Interviewer: The target is a TIGR02301 family protein from Alphaproteobacteria, and the chain used may be only one domain of it. Target sequence: MRVHTAAMAVGCLLMAAPAAHAQDAKPYDEQLMRLSEILGAVHYLRELCLANDGQRWRDHMRTLIDAETASAQRKARITRSFNQGYRSYSRTYTTCTPSAQTAIERFMIEAVELTDALVEKAP
The starting binder is a nanobody of 122 residues, numbered straight along its chain rather than by an antibody scheme. Starting sequence: QVQLVESGGGSAQPGGSLRLSCAVSGSISGILLLGWFRQAPGKQRELVARIHPIVGTTNYADSVKGRFTISRDNGWNTVYLQSNSLKPEDSAVYYCNVFASNRETGSLSNYWGQGTQVTVSS

Computed backbone of the complex, before any changes:
Amino acid sequence: MRVHTAAMAVGCLLMAAPAAHAQDAKPYDEQLMRLSEILGAVHYLRELCLANDGQRWRDHMRTLIDAETASAQRKARITRSFNQGYRSYSRTYTTCTPSAQTAIERFMIEAVELTDALVEKAP
Amino acid sequence: QVQLVESGGGSAQPGGSLRLSCAVSGSISGILLLGWFRQAPGKQRELVARIHPIVGTTNYADSVKGRFTISRDNGWNTVYLQSNSLKPEDSAVYYCNVFASNRETGSLSNYWGQGTQVTVSS
């Protein structure tokens, strides 16, 4: 005789598949979250390379969060993206190498391109 | 509400200079991009110069490189365009643009001034 005990786990996943996420979506979301991730990576890499930026990159992330005053979900997503960028690069780079400096440069170029894409997709 | 007010336009002779200003006020919460666009009669609005505050870079249209300089005050309340060595082809309406969040709406948006006319005699 077969016992079917898997329904509770499937039910929890279905409750976590929310139409509310679709309603909060904005046309620039992919670019915004990638930009947030880049800010986190640059925050780590610039600190690693002794750039004396202070809290500049974390302050820029706060600017994006303040823009999302109506959506706790979107604030959390921006914060998670920032932290993901920071953690990813803290595991990869422990000293300021030429490749770390190259990564910073490439991230700066990408940040400009993402901001341009945000402008084009914003209503 | 967000307000952008341009000033400093007017008439110039070829080779002359004008300094454009844009006063930025209201419920702005973080500026991601700011700059100047221009539109001549019968043409599409085009980028002239902009600042990307996050990376601290500036971009210029090829047609104005070396002649125009964008700048701003420390508080980001005013954006300037120093327009030197003016040519007749620089004649246009110049618009200040800010891409930023509005604290009242919680969304990133483009904000535009009403424009200031620059006319360079031929």
What does the site look like?

Designer: Mostly helical, with a greasy centre and charged edges. Target residues L35, L39, L64, M108, V112, L118 and V119 supply the grease; K26, R56, D66, E68 and D116 supply the charge. The starting binder meets it with all three CDRs. Every structure and every effect discussed here is computed, the effects resting on an interface score from a structure prediction model, so whether any design really binds is unknown.

Interviewer: Thinking about S101D/S107R/L108I for the binder. Worth it?

Designer: All three sit in CDR3. S101 packs against target A67, S107 hydrogen-bonds to target K26 and pairs backbone to backbone with A67, and L108 covers Y28 and A67 while its backbone bonds to Y28. Probably not; binding is predicted to fall by a large margin, so the baseline stays. The model no longer settles on a reliable pose, so no new contacts can be read. R107 would bring positive charge near K26, which may contribute, but nothing separates the three mutations.

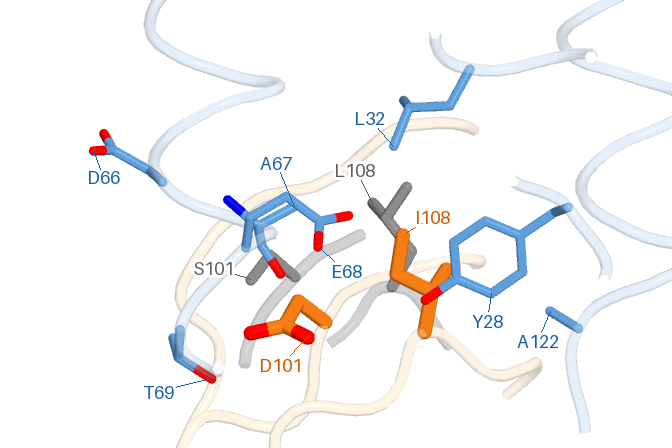
S101D and L108I near target residues Y28, A67 and E68, with the old side chains gray, the new ones orange and the target blue. Only one of the repeated predictions is pictured each time, with dashes for its possible hydrogen bonds; some don't hold up in repeat predictions, and the text doesn't count them.

Interviewer: Predict the consequence of F99L for target engagement.

Designer: F99, in CDR3, lies on target residues L118, V119 and A122. Probably no real change in engagement, so the baseline stays. L99 still covers L118 and V119 but gives up A122, while the neighbouring N110 picks up hydrogen bonds to A122 and P123. Leucine is also greasy, which likely explains the tie.

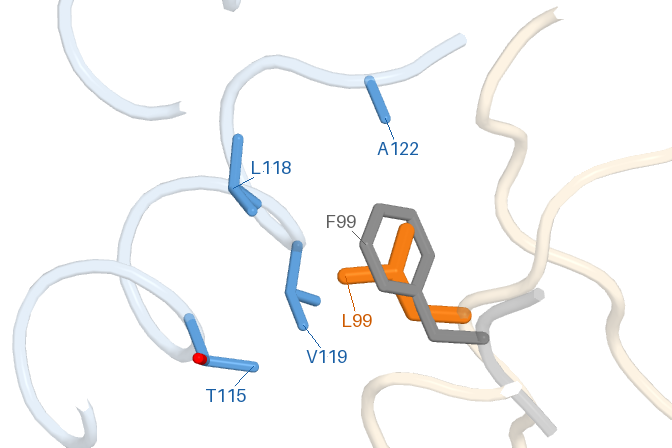
F99L beside target residues L118, V119 and A122.

Interviewer: Rate L32R/R103F/G106N as positive, negative, or null for affinity.

Designer: L32, in CDR1, packs on target L64. In CDR3, R103 grazes T69 and G106 lightly touches K26 and its loop neighbours. Negative, most likely, and the baseline stays. R32 forms a salt bridge with target E68 and N106 hydrogen-bonds to K26, but F103 finds no lasting partner. S107 loses its bonds to K26 and A67. The new polar contacts perhaps don't repay those losses, though the blame can't be divided.

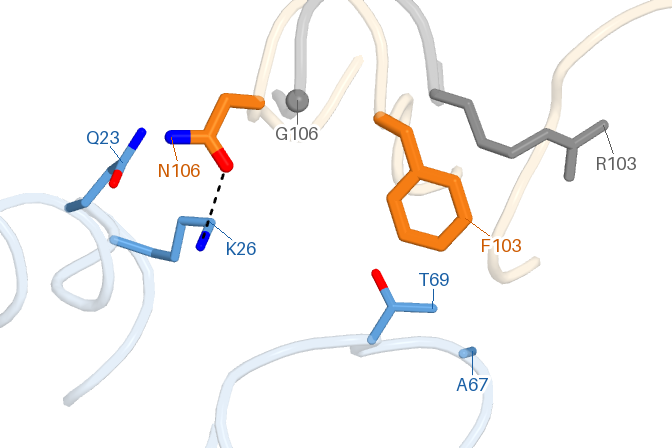
R103F and G106N near target residues K26, A67 and T69, with the old binder laid onto the new pose.

Interviewer: I'm planning to introduce R50H/H52I/F99M. What happens to binding?

Designer: R50, in CDR2, makes a salt bridge with target D116; H52 packs on V112 and T115; F99 covers L118, V119 and A122. Binding is predicted to stay put, and so does the baseline. H50 keeps a hydrogen bond to D116, I52 keeps both of its neighbours, and M99 loses only A122. S107 drops its bonds to K26 and A67, while I54 gains L35 and T63. Each replacement broadly preserves the old chemistry, which may be why the trio breaks even.

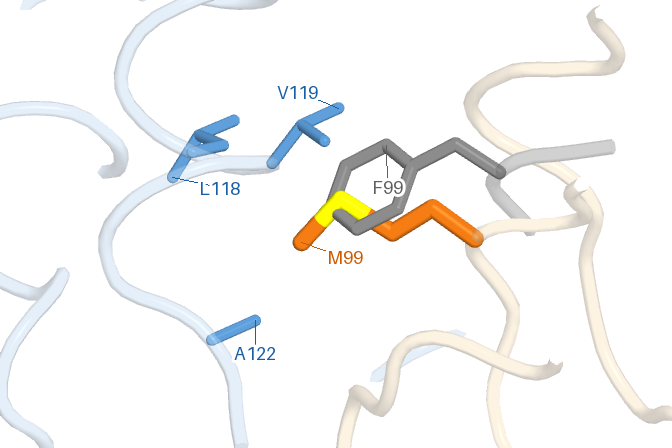
F99M beside target residues L118, V119 and A122.

Interviewer: Thinking about S29W/G106N/S109N for the binder. Worth it?

Designer: These three do little in the baseline: S29 in CDR1 brushes target T63, G106 skims the loop from K26 to T69, and S109 grazes P123. Not for binding; no clear change is expected, and the baseline stays. W29 now packs on D66, and N106 rests on A70 with a backbone hydrogen bond to K26. N109 behaves like the serine. Against that, S107 and L108 lose contacts with A67, so gains and losses may cancel.

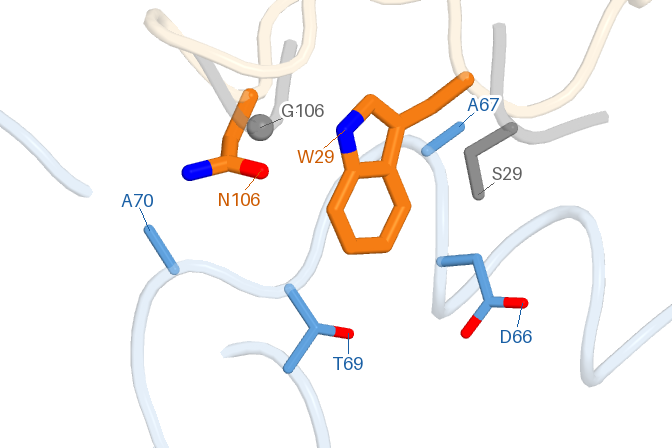
S29W and G106N near target residues D66, A67, T69 and A70.

Interviewer: Predict the consequence of G30D/N59A for target engagement.

Designer: G30, in CDR1, only brushes target T63, and N59, in CDR2, has no lasting contact. Probably no change in engagement; the baseline stays. D30 packs on T63, A59 still touches nothing steadily, and L108 slips off A67. Neither position carries much of the predicted interface, which fits the flat result.

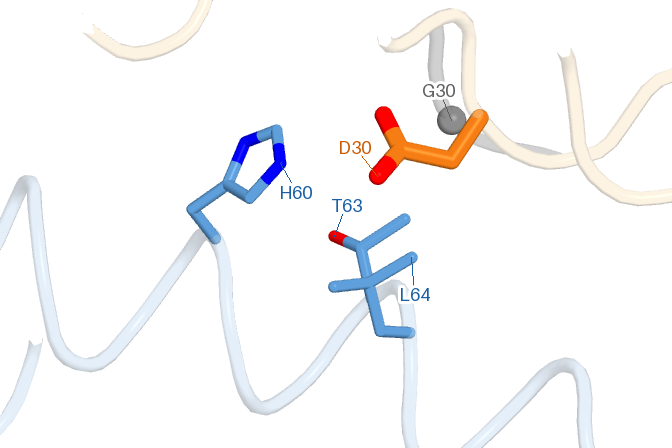
G30D near target residues H60, T63 and L64.

Interviewer: Rate H52T/G106F as positive, negative, or null for affinity.

Designer: H52 packs on target V112 and T115, and G106 makes only light loop contacts. Null, most likely, so the baseline stays. T52 merely grazes its old partners, while F106 spreads over E68, T69 and A70 and its backbone bonds to K26. S107 loses K26 and A67. The added aromatic surface may offset what is lost, but the pair can't be untangled.

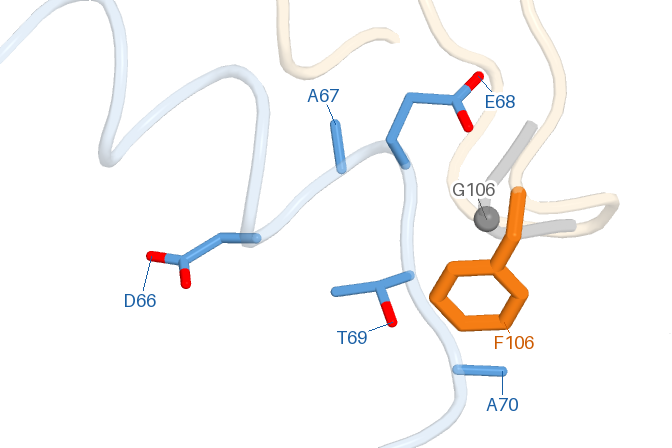
G106F over target residues E68, T69 and A70.

Interviewer: I'm planning to introduce G56D/T57I. What happens to binding?

Designer: Both are in CDR2. The binder's G56 has no lasting contact, and T57 just grazes target V112. Binding is predicted to increase, and this design becomes the baseline. D56 forms a salt bridge with the target's R56 and a hydrogen bond to H60, while I57 packs on M108 and V112. Opposite charge in one place and grease on grease in the other both look suitable, but the two arrive together and share the credit.

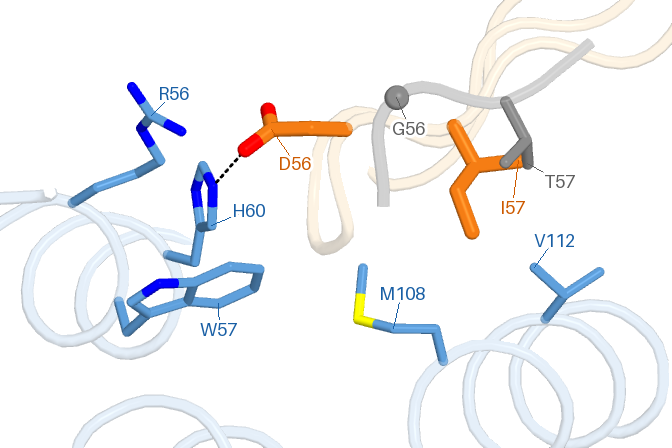
G56D and T57I near target residues R56, H60, M108 and V112.

Interviewer: Thinking about G30S/L108V for the binder. Worth it?

Designer: G30 lightly touches target T63, D66 and A67. L108 packs on Y28 and A67, and its backbone bonds to Y28. Probably not; binding is predicted to fall, so the D56/I57 baseline stays. S30 gains a hydrogen bond to the backbone of T63, but V108 only grazes its neighbours, and S101, G106 and S107 all lose hydrogen bonds. The smaller valine may cover Y28 less well, though G30S isn't tested alone.

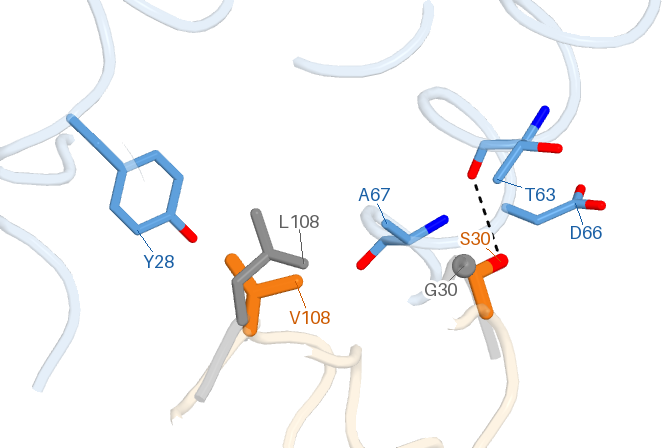
G30S and L108V near target residues Y28, T63, D66 and A67.

Interviewer: Predict the consequence of I54E for target engagement.

Designer: I54, in CDR2, is buried among target residues L35, L39, H60, T63 and L64. Probably weaker engagement; the baseline stays. E54 only skims L39, W57 and H60, although H52 gains a hydrogen bond to D116. This mutation stands alone, so the drop belongs to it, likely because a charged side chain suits a greasy pocket poorly.

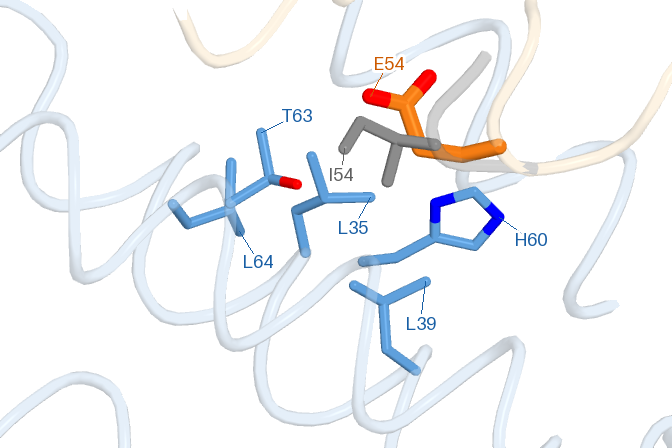
I54E near target residues L35, L39, H60, T63 and L64.

Interviewer: Rate I57W/F99Y as positive, negative, or null for affinity.

Designer: I57 packs on target M108 and V112, and F99 on L118, V119 and A122. Null, most likely; the baseline stays. W57 keeps V112 but leaves M108, while Y99 holds all three of its partners. Both replacements are still largely hydrophobic, which may be enough to hold level.

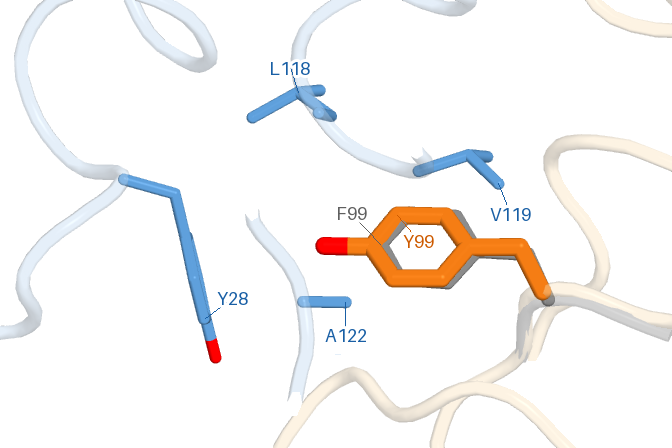
F99Y beside target residues L118, V119 and A122.

Interviewer: I'm planning to introduce D56I/S109N. What happens to binding?

Designer: The binder's D56 holds the salt bridge with the target's R56 and the hydrogen bond to H60; S109 only grazes P123. Binding is predicted to decrease, so the baseline stays. I56 still leans on R56 and H60, but without the charge pairing, and N109 grazes P123 as before. Losing the acid is the likelier cause, though the two mutations aren't separated.

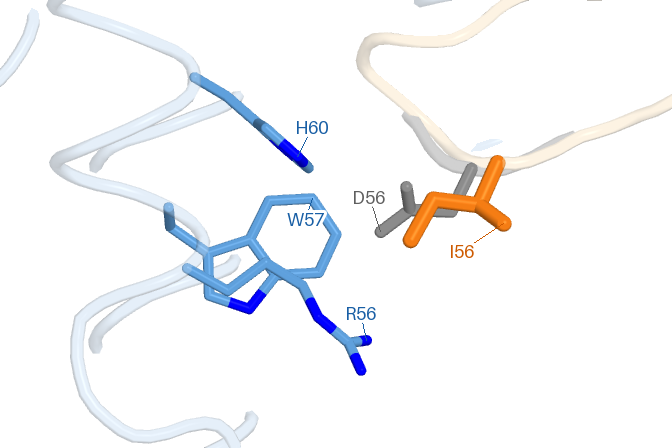
D56I near target residues R56, W57 and H60.

Interviewer: Thinking about L33F for the binder. Worth it?

Designer: L33, in CDR1, packs on target T115. Probably not; binding is predicted to fall, and the baseline stays. F33 actually touches more, adding V119, but S29 loses its hydrogen bond to D66, I54 leaves H60 and V55 leaves M108. The bulkier ring perhaps disturbs its surroundings.

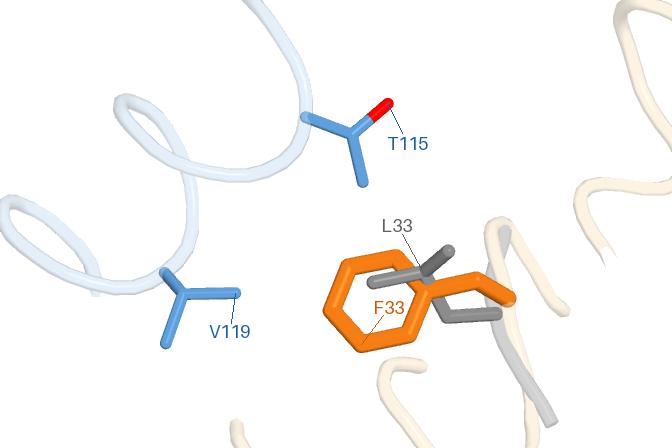
L33F beside target residues T115 and V119.

Interviewer: Predict the consequence of H52Y/I54L/S101L for target engagement.

Designer: H52 packs on target V112, I54 fills the pocket around L35, L39, H60, T63 and L64, and S101 packs on A67 and hydrogen-bonds to its backbone. Probably stronger engagement, and this design becomes the baseline. Y52 packs on V112, T115 and D116 and hydrogen-bonds to D116. L54 keeps L35 and H60, and L101 stays on A67. Tyrosine offers both an aromatic face and a polar group, which may help here, but the three share the credit.

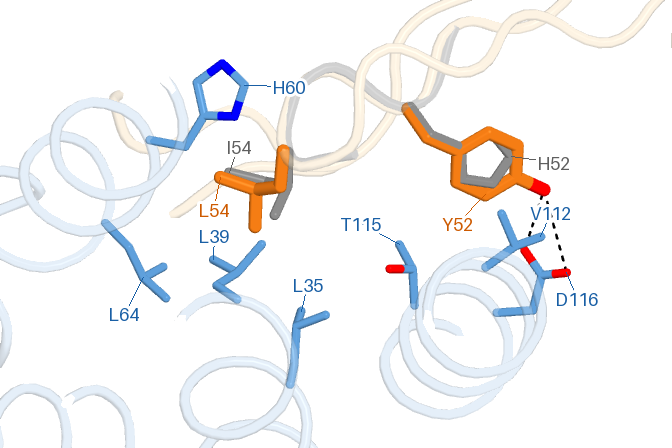
H52Y and I54L near target residues L35, H60, V112, T115 and D116.

Interviewer: Rate F99L as positive, negative, or null for affinity, now on this baseline.

Designer: F99 still covers target L118, V119 and A122. Null, most likely, and the baseline stays. L99 again keeps L118 and V119 and lets go of A122. Hydrophobic cover on those two residues may be what counts, rather than an aromatic ring.

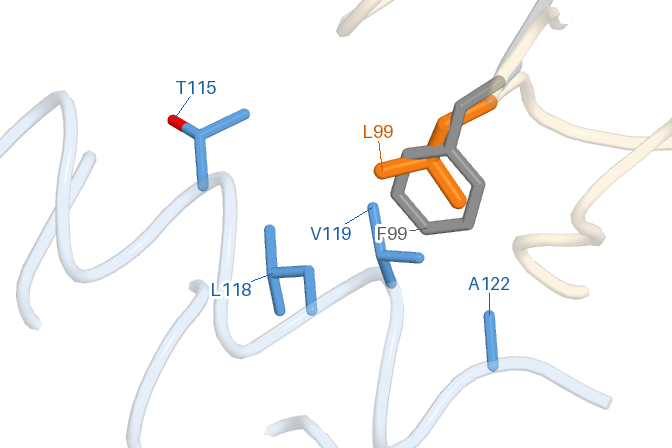
F99L on the updated baseline, beside target residues L118, V119 and A122.

Interviewer: I'm planning to introduce L32P/Y52E. What happens to binding?

Designer: L32 lightly touches target L35, L64, T115 and L118; Y52 packs on V112, T115 and D116 and hydrogen-bonds to D116. Binding is predicted to decrease sharply, so the baseline stays. P32 only grazes T115. E52 keeps V112 and T115 and bonds to T115, but loses D116. Placing negative charge near D116 may hurt, yet the contacts don't account for so large a drop, and either mutation could drive it.

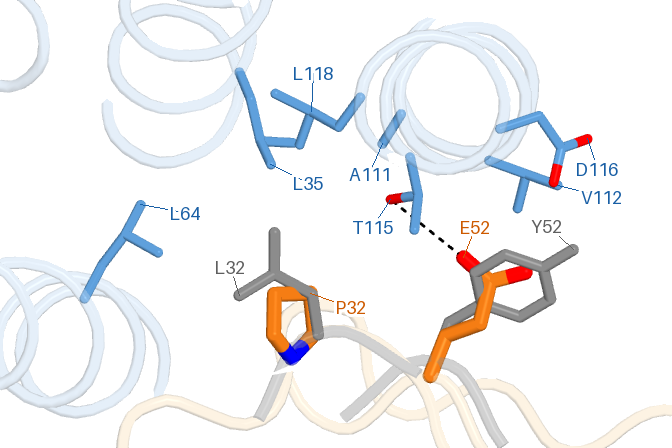
L32P and Y52E near target residues L64, V112, T115 and D116.

Interviewer: Thinking about S107E for the binder. Worth it?

Designer: S107 hydrogen-bonds to target K26. Probably, yes. A gain in binding is predicted, and this design becomes the baseline. Oddly, E107 has no lasting contact of its own; L33 regains V119 and V55 regains A111, while L54 loses a hydrogen bond to H60. Negative charge near K26 may help at a distance, but the contacts don't really explain the gain.

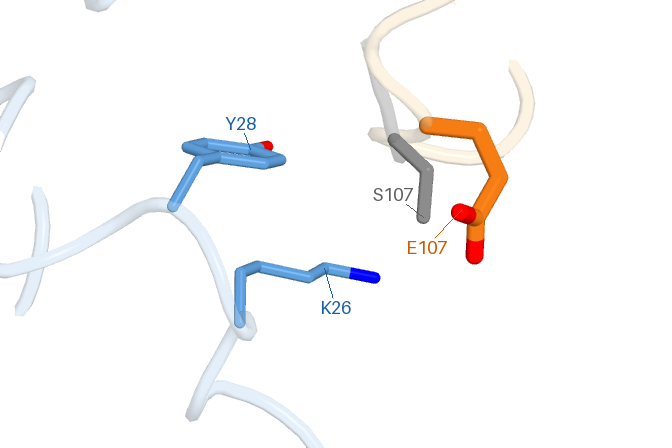
S107E near target residues K26 and Y28.

Interviewer: So which design ends up as the overall best?

Designer: That last one, carrying G56D, T57I, H52Y, I54L, S101L and S107E. It is predicted to be far better than the start, with a confidently modelled interface. Final sequence: QVQLVESGGGSAQPGGSLRLSCAVSGSISGILLLGWFRQAPGKQRELVARIYPLVDITNYADSVKGRFTISRDNGWNTVYLQSNSLKPEDSAVYYCNVFALNRETGELSNYWGQGTQVTVSS

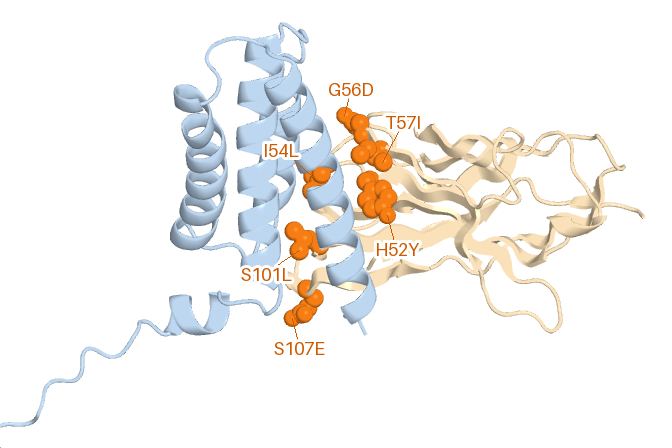
The whole final complex, with the target pale blue, the binder pale orange and the side chains that differ from the start as orange spheres.

Interviewer: What does this target want from a binder?

Designer: The predictions favor a greasy CDR2 core. Position 54 should be aliphatic, since isoleucine and leucine both appear in good designs and glutamate alone costs binding. Position 57 suits a hydrophobic residue against V112. Position 56 favors an acid facing the target's R56, although it was never tested alone. Tyrosine at 52 looks good beside D116, but its support comes from a combination, as does the warning against glutamate there.

In CDR1, keep leucine at 33; phenylalanine is predicted to be worse. At 99, in CDR3, phenylalanine, leucine, methionine and tyrosine come out about even, so any sizeable hydrophobic residue seems to serve over L118 and V119. Leucine at 108 is the safer choice over Y28, since valine and isoleucine appear only in losing combinations. At 107, near K26, glutamate is favored on its own, while arginine appears only in a design that fares far worse. Above all, avoid putting charge into the greasy pocket, and be wary of matching the target's own charge at its edges.